# Shaping a minibinder against a HEPN domain

Our target was a HEPN domain-containing protein from the TACK group of archaea, and the chain shown may be just one domain of it. The site was a mostly helical surface, with aliphatic and aromatic side chains set among charged ones.

The target sequence: MEEYKKWMVQAKEDLKTAEILHENGRYYASVFFCHQSVEKGLKALLIKGRKDPGKTHSLSDLLEMIETDLGIQVPTRVEKAVNQILPHYTLSRYPDVSDSLPSRIYDVETSERIMRSCKEVLEWLNQSLQ

The starting design, a 72-residue minibinder: SSSSSSSSKALIARYLRKGLAELEREYEEWLAEREEEEEDDDDDDDADEENEEMEAMYLAYLRIYREAIAAV

Here is the predicted structure of the unmutated complex.
């Protein structure tokens, strides 16, 4: 299997993981896997285009590379979807002193919104990787 | 629940356990590299903060994966 396809398979598995976590009330973990899903999907597109995405976790940097290095116009709806996911990378990784702080900050509505954004980005990536 | 749904959860659990094992291996390797570096007499506060932040990242990832496996 080509390298970029392995990344996209993992991106899809991360989204399925996020869906299961959401159904089980684990909203912060669901958001974490949504971010991982989009990150891996954007890296898959860069790798298919023979560009090294590096070690960045910045979704905005990855989109910038896609536009400048691959010459691909990212649709505004996809940029907005990524921007919905962007702020949650740091928050979902660092636990707080109160029980699971990320689970207190994240609720069902936030998790649903982030999952919809993740699905929209992956749909665009599926079409772009053809 | 459908058998298709049960099959999907089993596949995701397997994916997550593989990811956890890889992450555990990466963390152990990172710890081993730190132990080799401890002989450097470097009191750089920025390096110590970076190490603490990196370890916190590994522990958070491990915690999230273990919670995900338990939820699936």
């Amino acid at each position: 299997m080509e390298e970029y396809k392995k990344w996209m398979v993992q991106a899809k598995e991360d989204l399925k993981t996020a869906e299961i976590l959401h159904e089980n009330g684990r909203y912060y973990a669901s958001v974490f896997f949504c971010h991982q899903s989009v990150e891996k999907g954007l890296k898959a597109l860069l790798i298919k285009g023979r560009k090294d995405p590096g070690k960045t976790h910045s979704l905005s940097d990855l989109l910038e590379m896609i536009e400048t290095d691959l010459g691909i116009q990212v649709p505004t709806r996809v940029e907005k979807a990524v921007n919905q996911i962007l702020p949650h990378y740091t928050l979902s990784r660092y636990p707080d002193v109160s029980d699971s702080l990320p689970s207190r900050i994240y609720d069902v509505e936030t998790s649903e919104r982030i999952m919809r954004s993740c699905k929209e980005v992956l749909e665009w990536l599926n079409q772009s990787l053809q | 629940s459908s058998s298709s749904s049960s099959s999907s959860k089993a596949l995701i659990a397997r994916y997550l356990r593989k990811g956890l094992a890889e992450l555990e291996r990466e963390y152990e390797e990172w710890l081993a590299e730190r132990e080799e570096e401890e002989e450097d007499d470097d009191d750089d506060d920025d390096a110590d903060e970076e190490n603490e932040e990196m370890e916190a990242m590994y522990l958070a990832y491990l915690r999230i994966y273990r919670e995900a496996i338990a939820a699936v």

The binder met the site with two helices, and each round tested one or two swaps on the running best. Every structure was computed, and every verdict on binding was inferred from those structures, with nothing measured.

## Helix 2 and the aromatic patch

Carrying methionine in place of Arg63 and leucine in place of Glu67, the binder was predicted to bind worse than the starting design. Arg63 had only grazed the target's Tyr28 and Pro95, and Glu67 its Arg26 and Tyr28. The variant had no reliable pose, so I can only suggest that this edge suited charged side chains better than greasy ones.

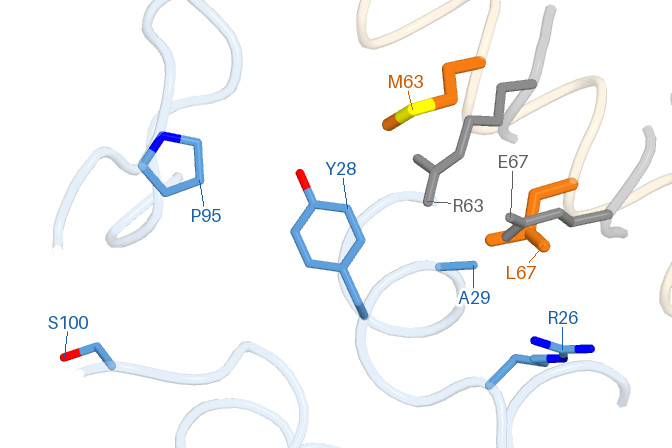
Methionine in place of Arg63 and leucine in place of Glu67 near the target's Arg26, Tyr28 and Pro95, with old side chains gray, new ones orange and target residues blue. Dashes in these pictures mark polar contacts in a single prediction; only those that persist from model to model count as bonds in the text.

In round two, asparagine in place of Glu67, with methionine in place of Ala71, was a large predicted loss for binding. Ala71 had lain lightly against the target's Leu21, Asn24 and Arg26, and the new complex could not be placed with confidence. Crowding at 71 or the missing charge at 67 could have been responsible.

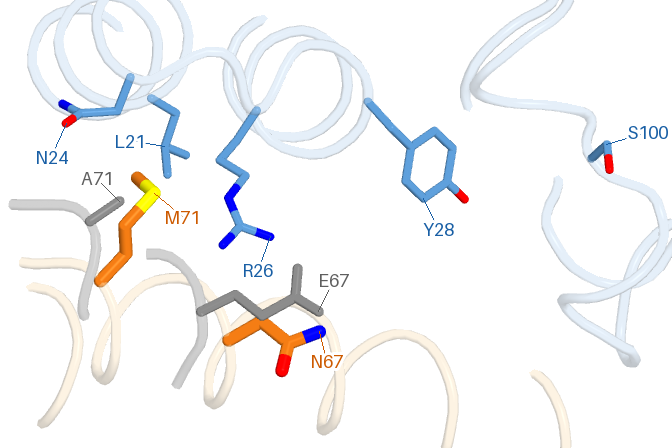
Asparagine in place of Glu67 and methionine in place of Ala71, beside the target's Leu21, Asn24 and Arg26.

If tryptophan went in place of Arg63 and phenylalanine in place of Glu67, binding was likely to be far poorer. Rings might seem natural partners for the target's Tyr28 and Pro95, but no dependable pose emerged. Each variant so far had removed the acid near the target's Arg26, though never as its only swap.

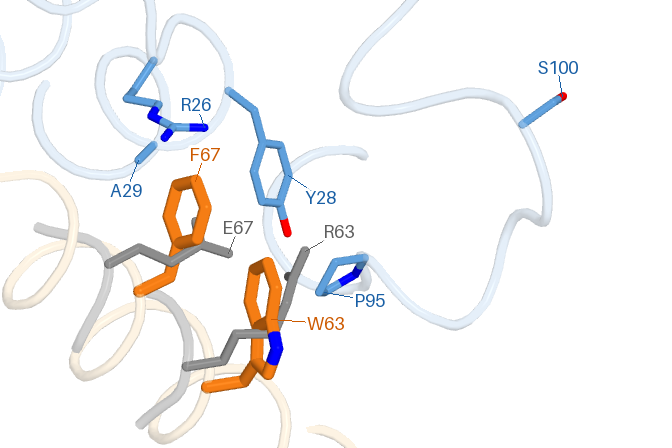
Tryptophan in place of Arg63 and phenylalanine in place of Glu67, near the target's Arg26, Tyr28 and Pro95.

Carrying histidine in place of Ala60, the binder was expected to bind better, and it became the running best. The alanine had rested against the target's Arg93, whereas the histidine packed against the target's Tyr28 and hydrogen-bonded to it. A small polar ring can meet both the aromatic face and the hydroxyl of a tyrosine, which probably explained the gain.

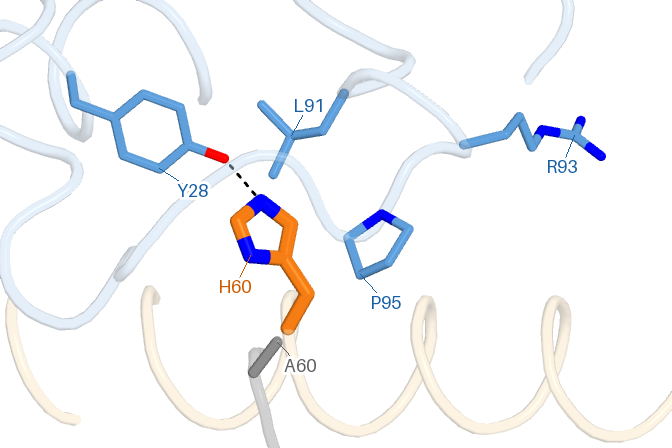
Histidine in place of Ala60, with the target's Tyr28, Arg93 and Pro95.

Proline in place of Asp45, together with valine in place of Ile64, was a computed gain for binding, and both were kept. Position 45 had no lasting contact with the target before or after. Ile64 had touched the target's Tyr28, Ala29, Phe32 and Phe33, and the shorter valine gave up Tyr28 while holding the rest. It may have fitted more comfortably, but neither swap could be credited alone.

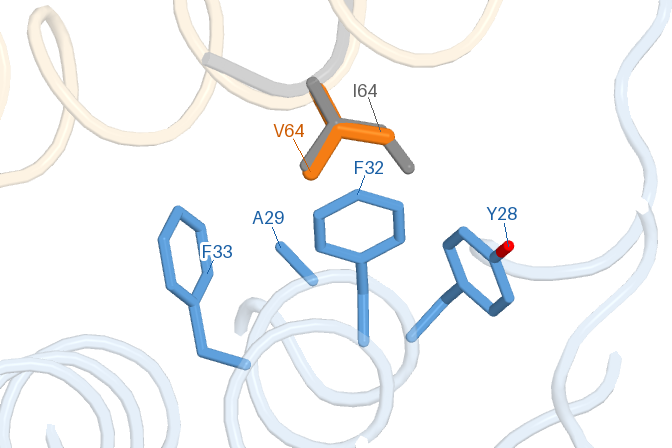
Valine in place of Ile64, against the target's Tyr28, Ala29, Phe32 and Phe33.

## The tip of helix 2

If glutamate stood in place of Ala71, binding was likely to be much poorer. By now Ala71 packed against the target's Arg26 and formed a backbone hydrogen bond to its Asn24. An acid beside an arginine sounds attractive, yet the model gave no trustworthy pose. Taken with the earlier methionine, this suggested too little room for a long side chain.

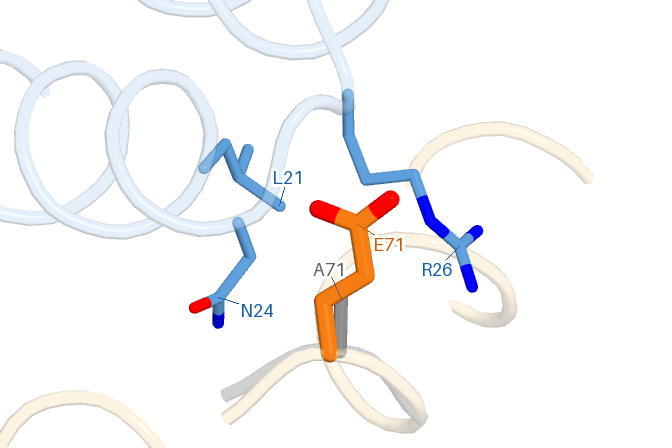
Glutamate in place of Ala71, laid onto the earlier design's pose, by the target's Leu21, Asn24 and Arg26.

Carrying tyrosine in place of Ala68 and tryptophan in place of Val72, the binder was predicted to bind far worse than the running best. Ala68 had nestled against the target's Leu21 and Phe33, and Val72, just beyond the helix, against its Ile20. The pose became uncertain, perhaps because one or both rings overfilled spaces that small side chains already occupied.

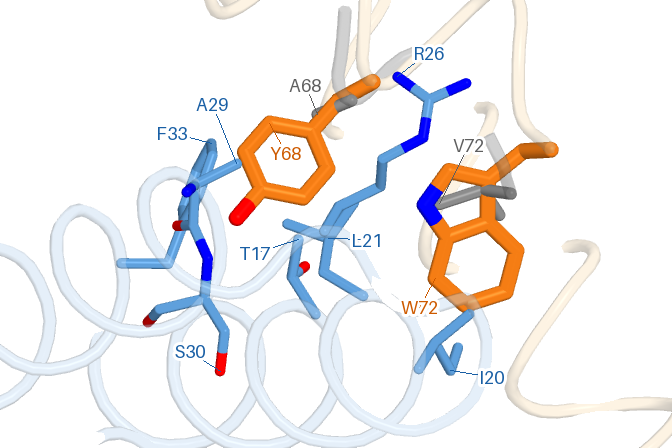
Tyrosine in place of Ala68 and tryptophan in place of Val72, laid onto the earlier design's pose, near the target's Ile20, Leu21 and Phe33.

## Where the two helices met the target

In round eight, tyrosine in place of Leu16 was a large computed loss for binding. This helix 1 leucine had packed on the target's Thr17 and Phe33, and the variant found no convincing placement. My inference is that a longer, rigid ring with a polar tip did not fit this snug spot.

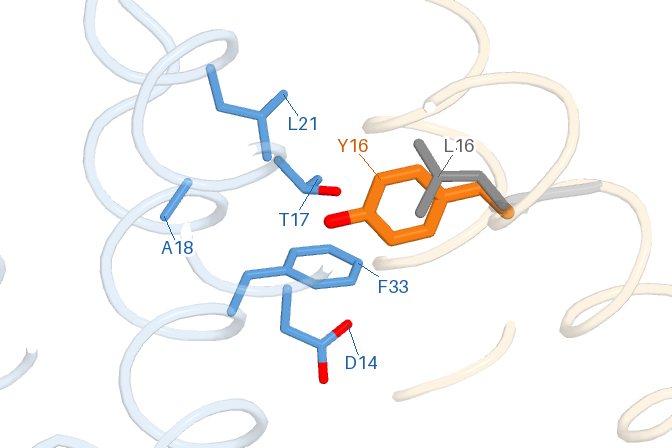
Tyrosine in place of Leu16, laid onto the earlier design's pose, with the target's Thr17, Leu21 and Phe33.

If glutamate was put in place of Lys9, binding was expected to be far poorer. The lysine had lain against the target's Ile20, while the glutamate only brushed Ile20 and Asn24. Elsewhere, the binder's Ile12, Tyr15 and Val64 lost their packing on the target's Glu13, Gln10 and Phe33 respectively, although the binder's Met57 gained contact with the target's His57. Lysine's long hydrocarbon stem may have helped seat helix 1.

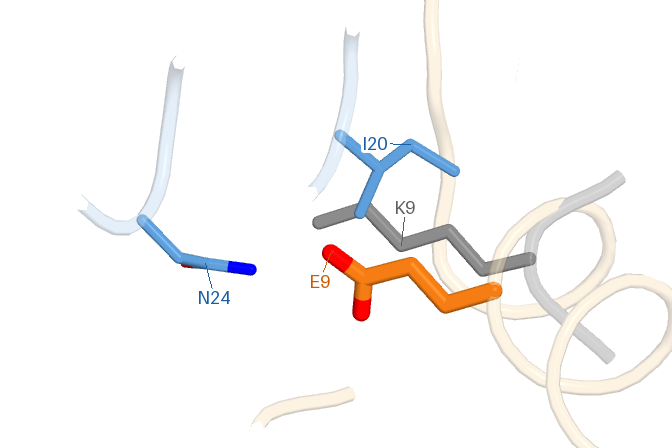
Glutamate in place of Lys9, beside the target's Ile20 and Asn24.

Carrying methionine in place of Arg63 and arginine in place of Ala68, the binder was modelled to bind far worse. Arg63 had no persistent target contact at this stage, but Ala68 still sat against the target's Leu21 and Phe33. With no credible pose to inspect, I suspect bulk at 68, as with the tyrosine, though both variants included a second swap.

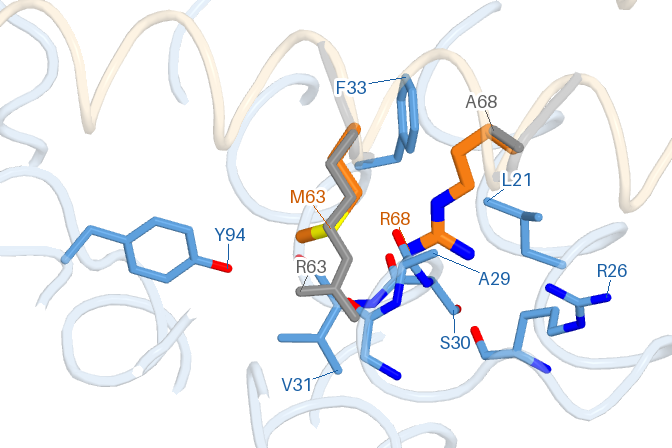
Methionine in place of Arg63 and arginine in place of Ala68, laid onto the earlier design's pose, among the target's Leu21, Tyr28 and Phe33.

## Along helix 1

Glutamate in place of Ser8 was a predicted gain for binding, and it joined the running best. The serine had scarcely reached the target's Lys16. The glutamate packed along that lysine and formed a salt bridge with it, so the extra length and complementary charge plausibly both helped.

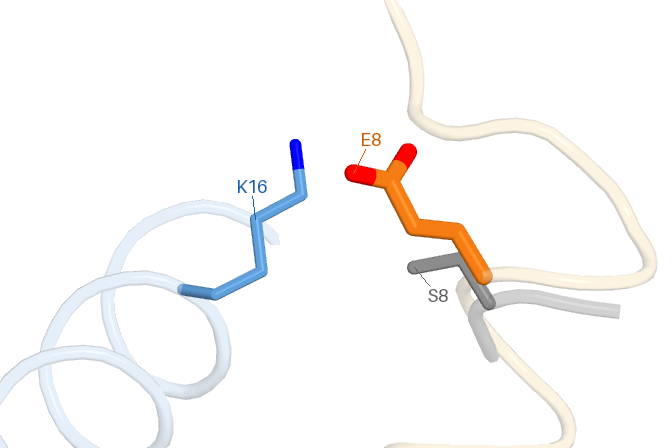
Glutamate in place of Ser8, next to the target's Lys16.

If aspartate went in place of Tyr15 and arginine in place of Met57, binding was likely to be much poorer. Tyr15 had packed on the target's Gln10, Glu13 and Asp14, with hydrogen bonds to Asp14, Lys40 and the backbone of Gln10. Met57 had only skimmed the target's His57. No reliable pose remained, and trading a ring for an acid among acids seemed the likelier cause, though it was not tested alone.

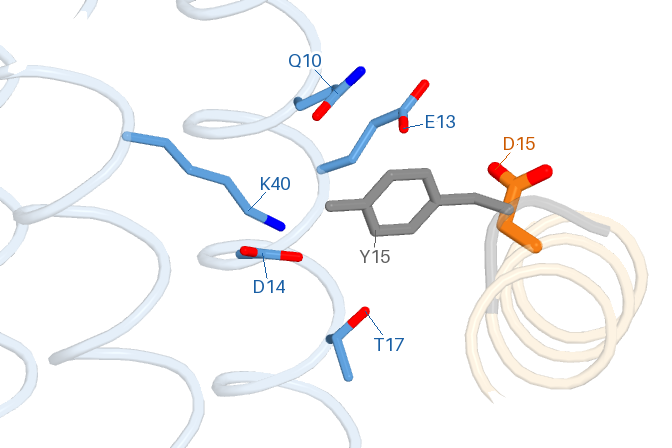
Aspartate in place of Tyr15, with the target's Gln10, Glu13, Asp14 and Lys40.

Carrying aspartate in place of Ile12 and tryptophan in place of Tyr15, the binder was predicted to bind far worse. Ile12 had lain across the target's Glu13, Lys16, Thr17 and Ile20, and again the complex could not be placed confidently. Aspartate would offer little of that hydrophobic surface, while tryptophan would add bulk and lack tyrosine's hydroxyl. Either could have mattered.

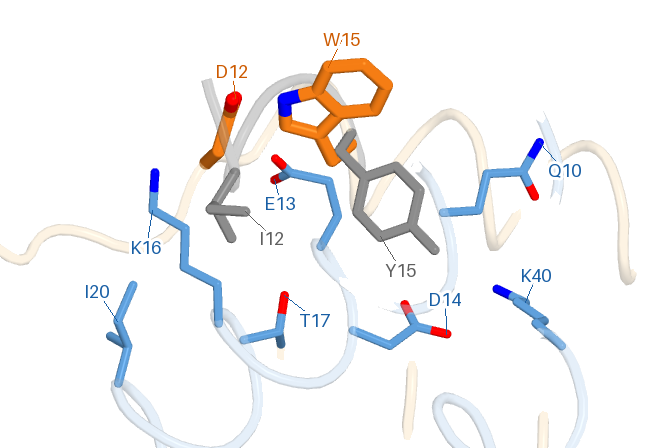
Aspartate in place of Ile12 and tryptophan in place of Tyr15, near the target's Glu13, Asp14, Thr17 and Ile20.

In round fourteen, arginine in place of Lys18 was binding-neutral in the prediction, and the lysine stayed. Neither side chain held a contact with the target and the charge was unchanged, so there was presumably little for the interface to notice.

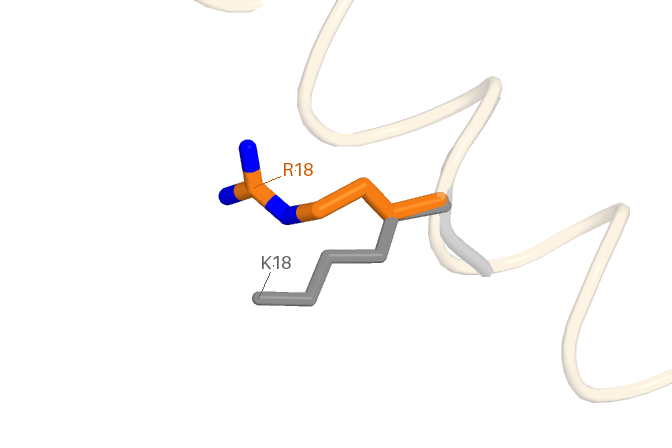
Arginine in place of Lys18, with no target residue close enough to draw.

If arginine stood in place of Leu11 and glutamate in place of Met54, binding was likely to be better, and this pair was carried forward. Leu11 had made no sustained contact, but the arginine formed a salt bridge with the target's Glu13. Position 54 stayed clear of the target, and the binder's Val64 lost touch with the target's Phe33. The bridge was the visible candidate for the gain, although the swaps were never separated.

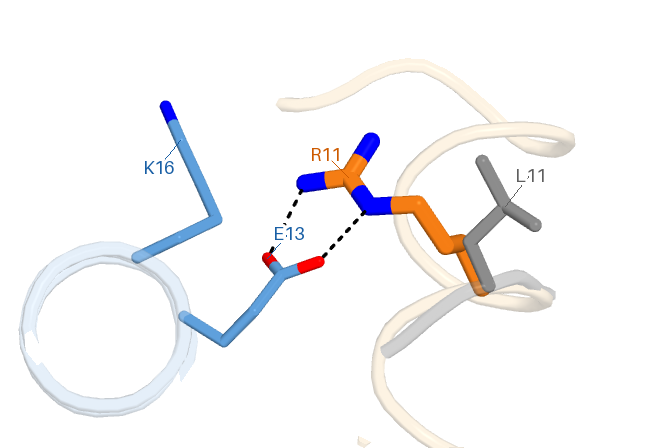
Arginine in place of Leu11, with the target's Glu13 and Lys16.

Carrying histidine in place of Tyr15, the binder was expected to bind like the running best, which kept its tyrosine. Histidine still packed on the target's Gln10 and Glu13 and hydrogen-bonded to Asp14. The bonds to Lys40 and the Gln10 backbone disappeared, as did the packing on Asp14 and a salt bridge that the binder's Arg63 had by then formed with the target's Asp99. A modest ring able to bond with Asp14 apparently sufficed.

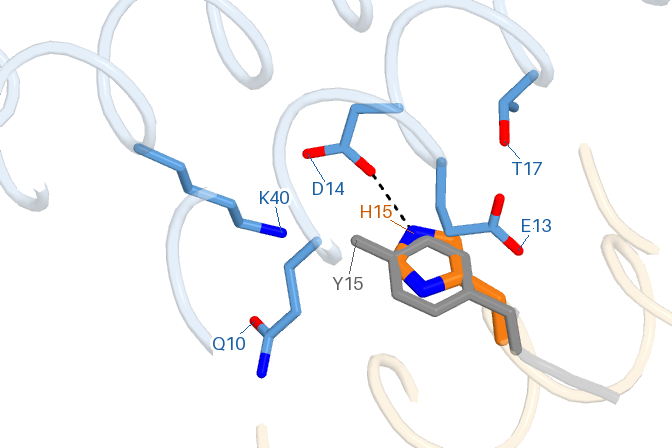
Histidine in place of Tyr15, among the target's Gln10, Glu13, Asp14 and Lys40.

Alanine in place of Ser4, in the loop before helix 1, was computed to be binding-neutral and was not adopted. It kept the packing on the target's Ile20 but lost a backbone hydrogen bond to Glu23. The binder's Lys9 also left the target's Ile20, and the binder's Tyr61 lost its hydrogen bond to the target's Tyr89. These contacts did not explain the unchanged outcome, and they caution against attributing the earlier loss at position 9 to packing alone.

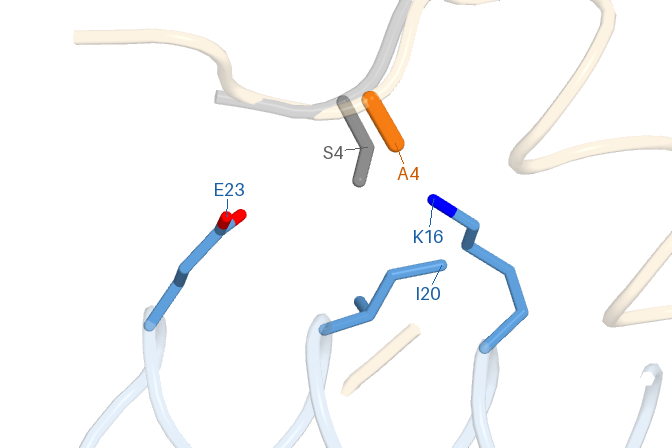
Alanine in place of Ser4, near the target's Lys16, Ile20 and Glu23.

## The whole interface

The overall best came from round fifteen and differed from the start by Glu8, Arg11, Pro45, Glu54, His60 and Val64. Its modelled interface was confident, and it was predicted to bind far better than the starting design.

Its sequence: SSSSSSSEKARIARYLRKGLAELEREYEEWLAEREEEEEDDDDDPDADEENEEEEAMYLHYLRVYREAIAAV

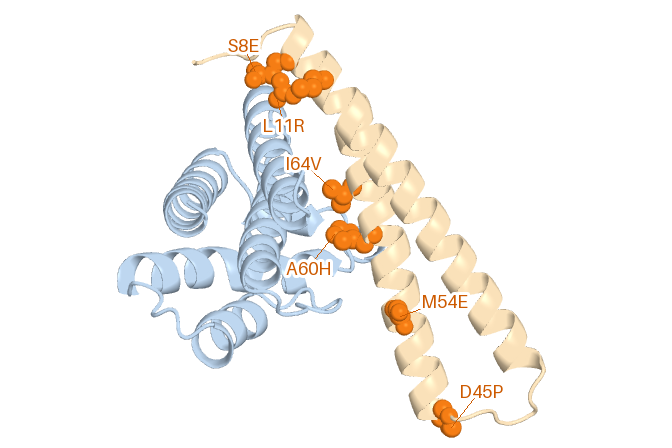
The whole final complex, with the target pale blue, the binder pale orange and the side chains that differ from the start as orange spheres.

## What this target wants

The predictions favored a close-fitting hydrophobic centre. On the binder, that meant Ile12 and Leu16 against the target's Thr17, Ile20 and Phe33, with Tyr61, Val64 and Tyr65 gathered around the target's Phe32. Small alanines suited binder positions 68 and 71, facing the target's Leu21 and Arg26.

Around that centre, they favored polar rings: tyrosine or histidine at binder position 15 for the target's Asp14, and histidine at 60 for the target's Tyr28. The rim took complementary charges, with the binder's Glu8, Arg11, Arg63 and Glu67 pairing with the target's Lys16, Glu13, Asp99 and Arg26 respectively. Of those, only Glu8 was tested alone.

The clearest things to avoid were tyrosine at binder position 16 and glutamate at 9 or 71. Paired swaps also argued, less directly, against bulk at 68 and 72, acids at 12 and 15, and hydrophobic replacements at 63 and 67. In these models, the target favored a binder that kept its centre compact and added well-matched polar contacts at the edges.